# Fitting a nanobody to a helix and a strand on an ACT domain protein

This site posed a problem of mixed chemistry. A helix and a neighboring strand presented nonpolar side chains among charged groups and backbone atoms, so a binder had to cover the greasy surface while accommodating the polar atoms around it. The target was an ACT domain-containing protein from an unclassified Psychromonas, and the binder was a 121-residue nanobody.

Target sequence: MSNQILLTITGEYHVNLVNMLSEKTHALEGKWLNSKINHIDNQMAGLIKVELDPQHLKQLIDDIKQLGLTVTWMELPPIVEDQVTRFNLSIDAKDRLGLVKDISAVLNDYDLQLQNMECNRIGVPDIGGTVFTSHFHISTVNPLDQDELLKSLQQISTDLVADIKKL

Starting nanobody: DVQLQESGGGSVQAGGSLTLSCTASGLGNNSNWMGWYRQAPGKERELIATILISGSASYKDSVQGRFIITRDNTGDNTKSTVTLQMNRLKPEDTAVYYCNTLSSTDDGDTWGQGTRVTVSS

The two are predicted to dock like this:
Amino acid sequence: MSNQILLTITGEYHVNLVNMLSEKTHALEGKWLNSKINHIDNQMAGLIKVELDPQHLKQLIDDIKQLGLTVTWMELPPIVEDQVTRFNLSIDAKDRLGLVKDISAVLNDYDLQLQNMECNRIGVPDIGGTVFTSHFHISTVNPLDQDELLKSLQQISTDLVADIKKL
Amino acid sequence: DVQLQESGGGSVQAGGSLTLSCTASGLGNNSNWMGWYRQAPGKERELIATILISGSASYKDSVQGRFIITRDNTGDNTKSTVTLQMNRLKPEDTAVYYCNTLSSTDDGDTWGQGTRVTVSS
Repeated sequence: MSNQILLTITGEYHVNLVNMLSEKTHALEGKWLNSKINHIDNQMAGLIKVELDPQHLKQLIDDIKQLGLTVTWMELPPIVEDQVTRFNLSIDAKDRLGLVKDISAVLNDYDLQLQNMECNRIGVPDIGGTVFTSHFHISTVNPLDQDELLKSLQQISTDLVADIKKL
Repeated sequence: DVQLQESGGGSVQAGGSLTLSCTASGLGNNSNWMGWYRQAPGKERELIATILISGSASYKDSVQGRFIITRDNTGDNTKSTVTLQMNRLKPEDTAVYYCNTLSSTDDGDTWGQGTRVTVSS
């Protein structure tokens, strides 16, 4: 009987890392159901959902550790699929301290779940300043008034530009 | 520190039944996996039954349908009692039986003394 297991993995990024992890899983007749793997510089972190016979779990964990990675795991309960609406939200602004905090507070006020966030700070030589750029993948089970959300975000800074697109 | 104590072994005739027990303490407070292993004389230790904290169980083909693994956890999952009900025992089931665990705080390197099961023809 197979169960769904969530793996949490950290360590150094290597160009073949995803291939090595998938091969270890496949060798134990496990299926990758879903994954979110990313790296910043040469360090990686990932979440991998695997369908696996519990008899193979210890070996899989040992195999991942042998790759030099840190791994923890948890058993996932049976899936209850929520019907959610997903959006892409892009926000650009002149950089300042506290921008991420202020943006996050607005998203929280609208009960938005953050599925993914990527933020960067880019120097712009022609302007002599730093621009904050960001992309958010958000979801909600509730109706979302997109115009009200954009107005709330605009209150954060006068130079903030936000765009939202339903997926 | 994980501590494991097996009990319930003994001698029975073929076709008989035995119930083994494993009390585990010092488990992490997250998910854990418990396994029963056995080692017959001159053989390697083999995994025969597993159970997750949810109660989801898996069995080696040689014991499927004859052995039943169950578990009872404390409310915070730091202690477990795992039971292996062994039915329709065969002489080839003769072995020392061990339990072991895998959790966020233990990698399964700790073994107890085991409990001996002897099945006579």

Every structure here was predicted, and every verdict on binding was computed from those structures rather than measured. Numbering runs sequentially along each chain and follows no antibody scheme. Each candidate was built on, and compared with, the best design so far, called the baseline.

## CDR3 at the helix and strand

The first candidate combined L102F and S104G in CDR3. Binder L102 had packed against target L57, K58, I61 and W73, while S104 had no stable contact. For this variant, the predicted affinity improved, and it became the baseline. F102 packed on K58, I61 and W73, and G104 formed a backbone-to-backbone hydrogen bond with W73. Binder N30 and I53 also gained hydrogen bonds to target E75, and Y37 gained one to K58. The ring may have covered the nonpolar patch better while glycine let the loop approach the strand, but neither mutation was tested alone.

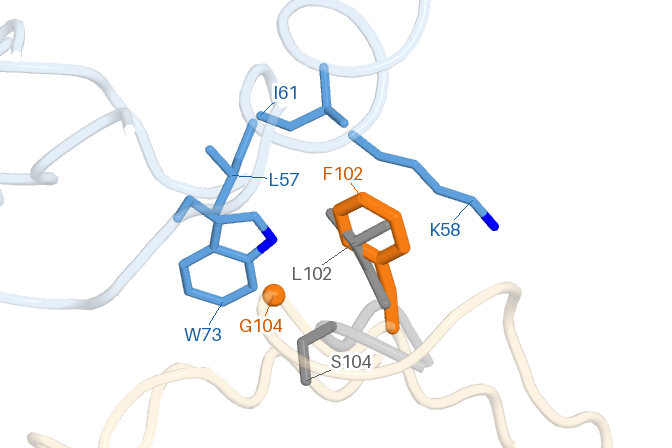
L102F and S104G beside target L57, K58, I61 and W73, with old side chains gray, new ones orange and target residues blue. In every panel, a dashed line is a polar contact in that particular model; the discussion ignores those that don't recur across predictions.

G104Y replaced the glycine whose backbone bonded to target W73. The resulting nanobody was predicted to bind more loosely than the baseline. Tyrosine packed on W73, but the backbone bond disappeared, as did that between binder N30 and target E75. A bulky side chain probably disturbed the loop's fit along the strand.

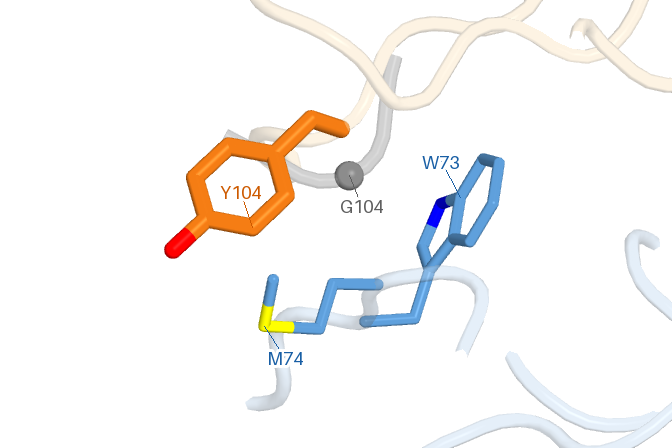
G104Y near target W73 and M74.

## CDR1 and CDR2 around the end of the strand

S31Q in CDR1 came together with S54N in CDR2. Binder S31 had rested on target W73 and M74, and S54 had hydrogen-bonded to E75. The variant's computed affinity sank below the baseline. Q31 kept only the M74 contact, while N54 retained the E75 bonds and added one to the backbone of target S2. The longer side chains may have fitted less well, though the loss could not be assigned to either.

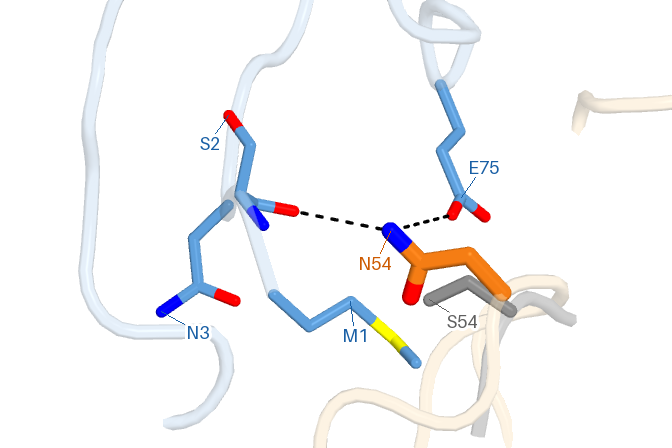
S54N among target M1, S2, N3 and E75.

The next candidate paired L52F with G104S. In CDR2, binder L52 had packed on target N3, P54 and E75, and G104 had its backbone bond to W73. With both mutations in place, the target was predicted to be engaged about as well as by the baseline, which stayed unchanged. F52 additionally reached I5, and S104 packed on T72 and hydrogen-bonded to W73. Serine seemed small and polar enough to suit the strand.

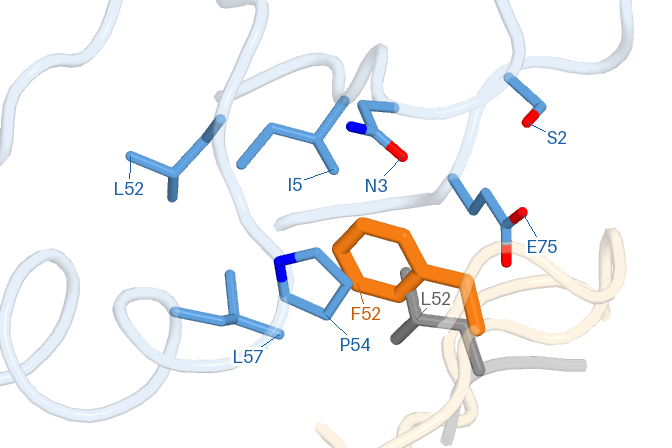
L52F near target N3, I5, P54 and E75.

L52F was then tried alone, replacing the same leucine against target N3, P54 and E75. It was classed as preserving predicted affinity and was not kept. The ring added contacts with I5 and L57, so there was apparently room for it, but the extra packing brought no clear gain. This also suggested that restoring serine at 104 had cost little.

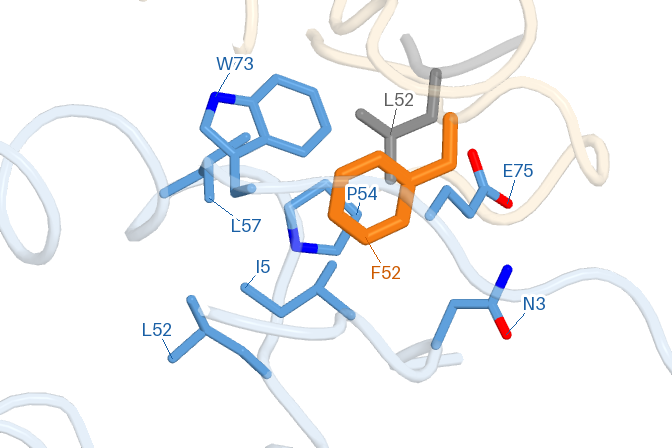
L52F near target N3, I5, P54, L57 and E75.

## The rim of the interface

D107S changed a CDR3 aspartate that had no persistent target contact. For this variant, the modelled affinity held steady, and the baseline was retained. Serine touched target K65, while the N30 bond to target E75 was lost. The charge at this peripheral position appeared dispensable.

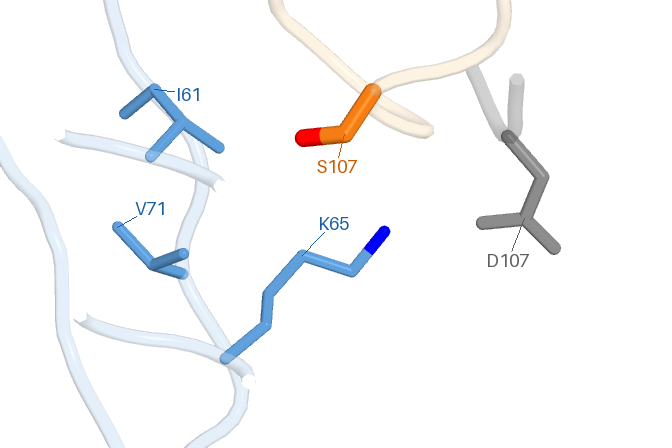
D107S near target I61, K65 and V71, with the old binder laid onto the new pose.

N32Y altered a CDR1 residue that only grazed target W73. The result was predicted to bind about as tightly as the baseline and was not adopted. Tyrosine hardly reached W73 either, and nearby contacts were traded: binder F102, for example, gained target L57 and lost I61. Position 32 probably lay too far out to contribute much.

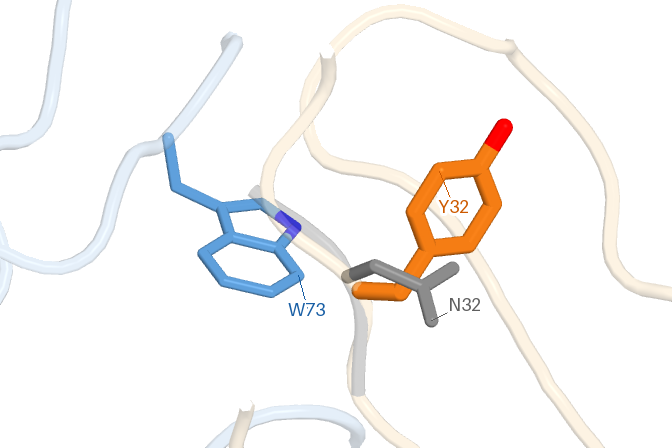
N32Y beside target W73.

N32T was next combined with G104F, changing both the asparagine that brushed target W73 and the glycine bonded to its backbone. Predicted affinity fell below the baseline. T32 remained marginal, and F104 packed on T72 and W73 without the backbone bond. The N30 bond to target E75 also went. The resemblance to G104Y pointed to bulk at 104, although a cost from threonine could not be excluded.

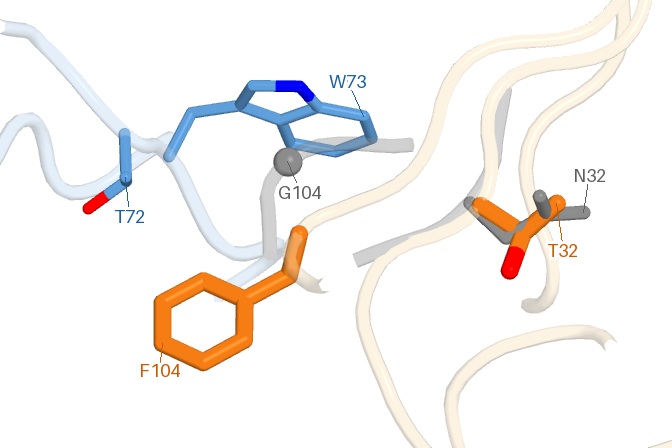
G104F and N32T near target T72 and W73.

## The surface between P54 and W73

L52I exchanged the binder leucine lying on target N3, P54 and E75 for its isomer. With isoleucine in place, the target was predicted to be engaged less well than by the baseline. The same three residues were touched, so the contacts did not explain the decline. Branching next to the backbone may have been an awkward fit.

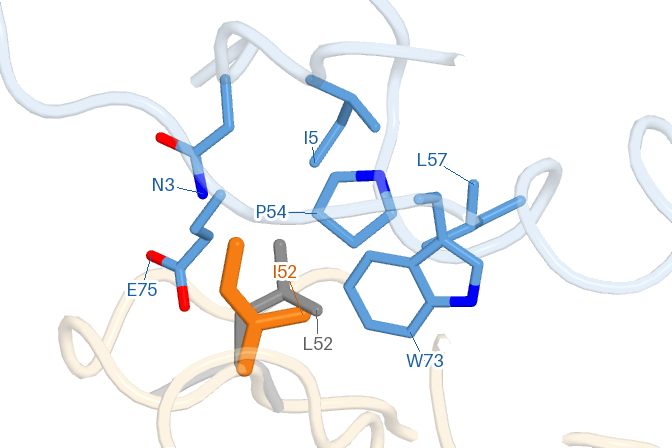
L52I near target N3, P54 and E75.

W33L replaced a CDR1 tryptophan that packed on target L57 and W73 and hydrogen-bonded to the backbone of P54. The mutation was computed to enhance affinity, and this candidate became the baseline. Leucine gave up the hydrogen bond but kept both packing partners. Binder L52 now reached target I5, and D109 touched K58. A smaller, purely nonpolar side chain may have let the surrounding residues settle closer.

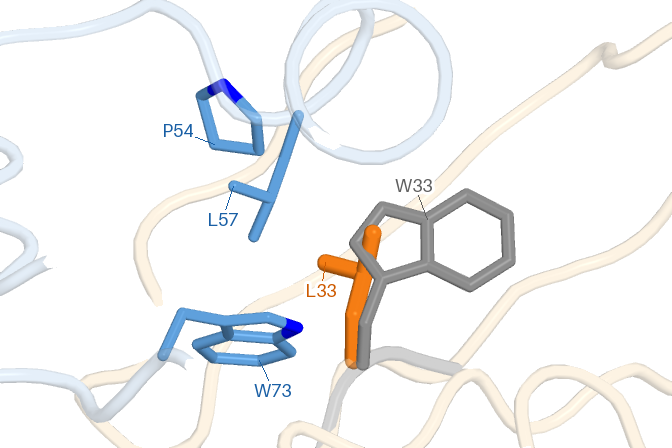
W33L against target P54, L57 and W73.

L33I was paired with S103K in CDR3. Binder L33 had packed on target L57 and W73, and the backbone of S103 had bonded to W73. For this variant, the predicted affinity declined. I33 kept its packing and added K58, but K103 made no lasting contact, and binder L52 lost target I5 and W73. Either the altered branching at 33 or the long, charged lysine could have unsettled the fit.

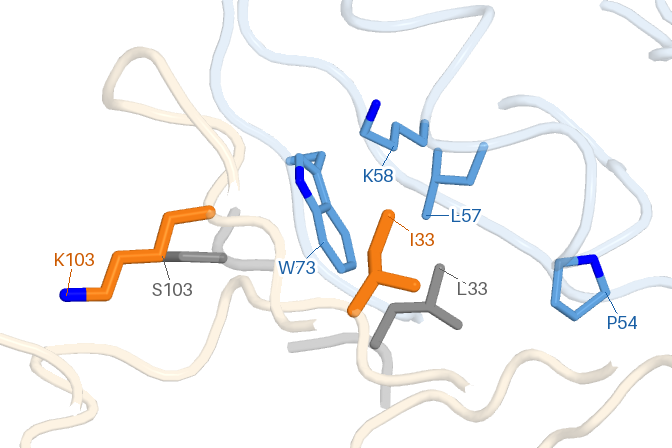
L33I and S103K near target P54, L57, K58 and W73.

L33H put a polar ring in place of the leucine against target L57 and W73. The resulting nanobody was predicted to bind far more loosely than the baseline. Histidine kept those contacts and restored the hydrogen bond to the P54 backbone, yet binder L52 lost target I5 and W73, and D109 lost K58. Burying a polar ring on this greasy patch probably cost more than the bond returned. Both residues that made this bond, tryptophan and histidine, fared worse than leucine.

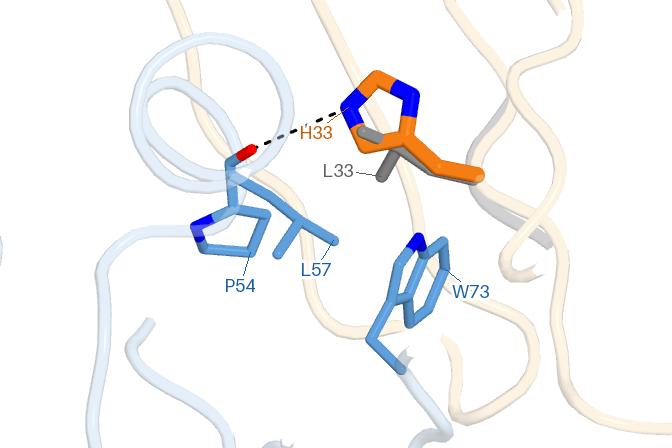
L33H against target P54, L57 and W73.

## CDR3 along the strand

S103Y changed the serine whose backbone bonded to target W73. Its computed affinity stayed level with the baseline, which was retained. Y103 kept that bond and added no contacts of its own. Elsewhere, binder D106 gained a salt bridge to target K65, while the N30 bond to E75 and the D109 contact with K58 were lost. Position 103 seemed to contribute mainly through its backbone.

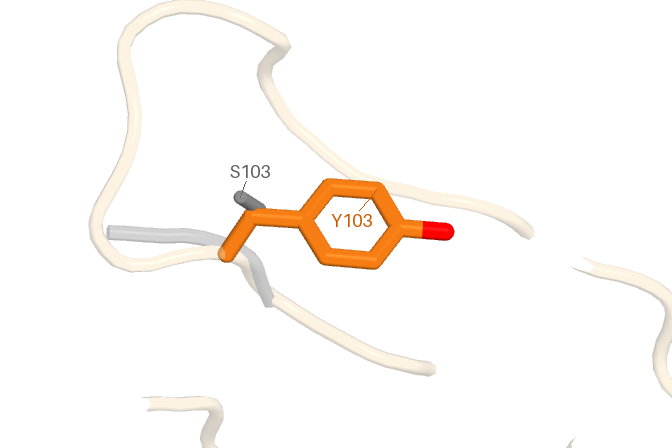
S103Y, with no target residue close enough to be drawn.

G104V placed a branched side chain where glycine had bonded to the backbone of target W73. With valine in place, the target was predicted to be engaged less well than by the baseline. V104 packed on T72 and W73, but positions 103 and 104 both lost their backbone bonds to W73. As with the aromatic replacements, side-chain packing appeared to be a poor trade for hydrogen bonding to the strand.

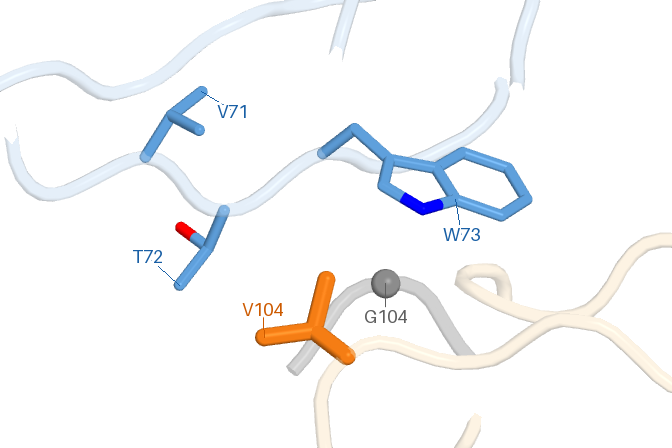
G104V near target V71, T72 and W73.

## CDR2 at the loop before the helix

L52Y replaced the binder leucine that by then touched target N3, I5, P54, W73 and E75. It was classed as raising predicted affinity and became the baseline. Tyrosine lost W73, kept the other contacts, added D53 and hydrogen-bonded to the backbone of the target's own L52. Binder S54 also gained a bond to the backbone of target S2. Since phenylalanine had been neutral, the hydroxyl was the likely advantage, although phenylalanine had been tested before W33L was adopted.

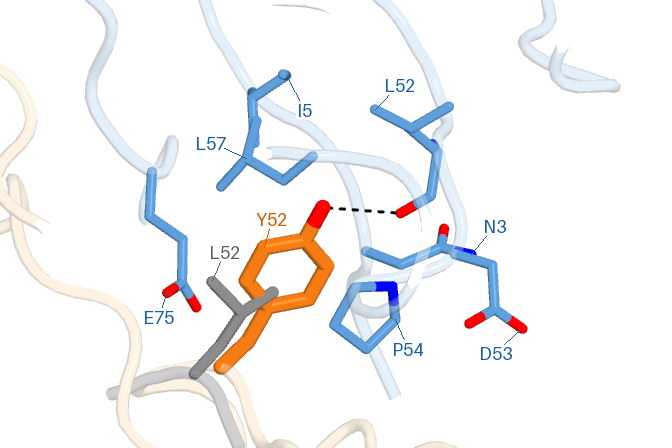
L52Y among target N3, I5, L52, D53, P54 and E75.

## What the target favored

The best design overall carried W33L, L52Y, L102F and S104G. It was predicted to bind far better than the starting nanobody, with moderate confidence in the modelled interface.

Final nanobody: DVQLQESGGGSVQAGGSLTLSCTASGLGNNSNLMGWYRQAPGKERELIATIYISGSASYKDSVQGRFIITRDNTGDNTKSTVTLQMNRLKPEDTAVYYCNTFSGTDDGDTWGQGTRVTVSS

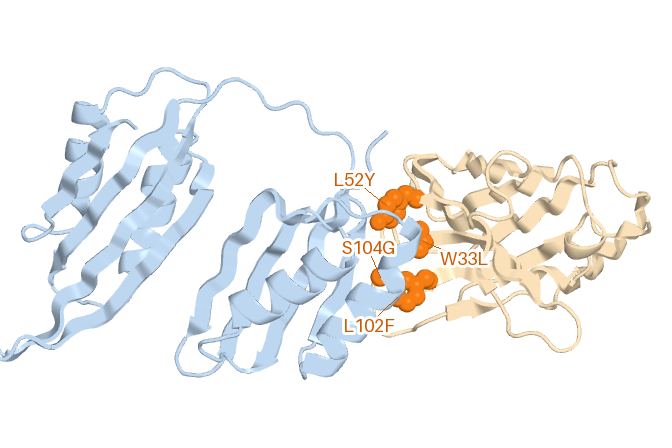
The whole final complex, with the target pale blue, the binder pale orange and side chains that differ from the start shown as orange spheres.

The predictions favored nonpolar cover for target P54, L57, I61 and W73, supplied by leucine at binder position 33 and phenylalanine at 102, though the latter was never isolated. At 52 they favored tyrosine, which could both pack and bond to the target backbone. Along the strand they favored backbone hydrogen bonds from 103 and 104 to W73, with glycine, or perhaps serine, at 104. Around this core, binder N30, I53 and S54 bonded to target E75, while Y37, N100 and a salt bridge from D109 held K58.

Positions 32, 103 and 107 tolerated the single mutations tried there without benefit. The predictions argued against bulky or branched residues at 104, isoleucine at 52 and, most strongly, histidine at 33. The pairs S31Q with S54N and L33I with S103K were also disfavored. Added contacts alone were a poor guide to predicted affinity, especially when they displaced backbone bonds to the strand.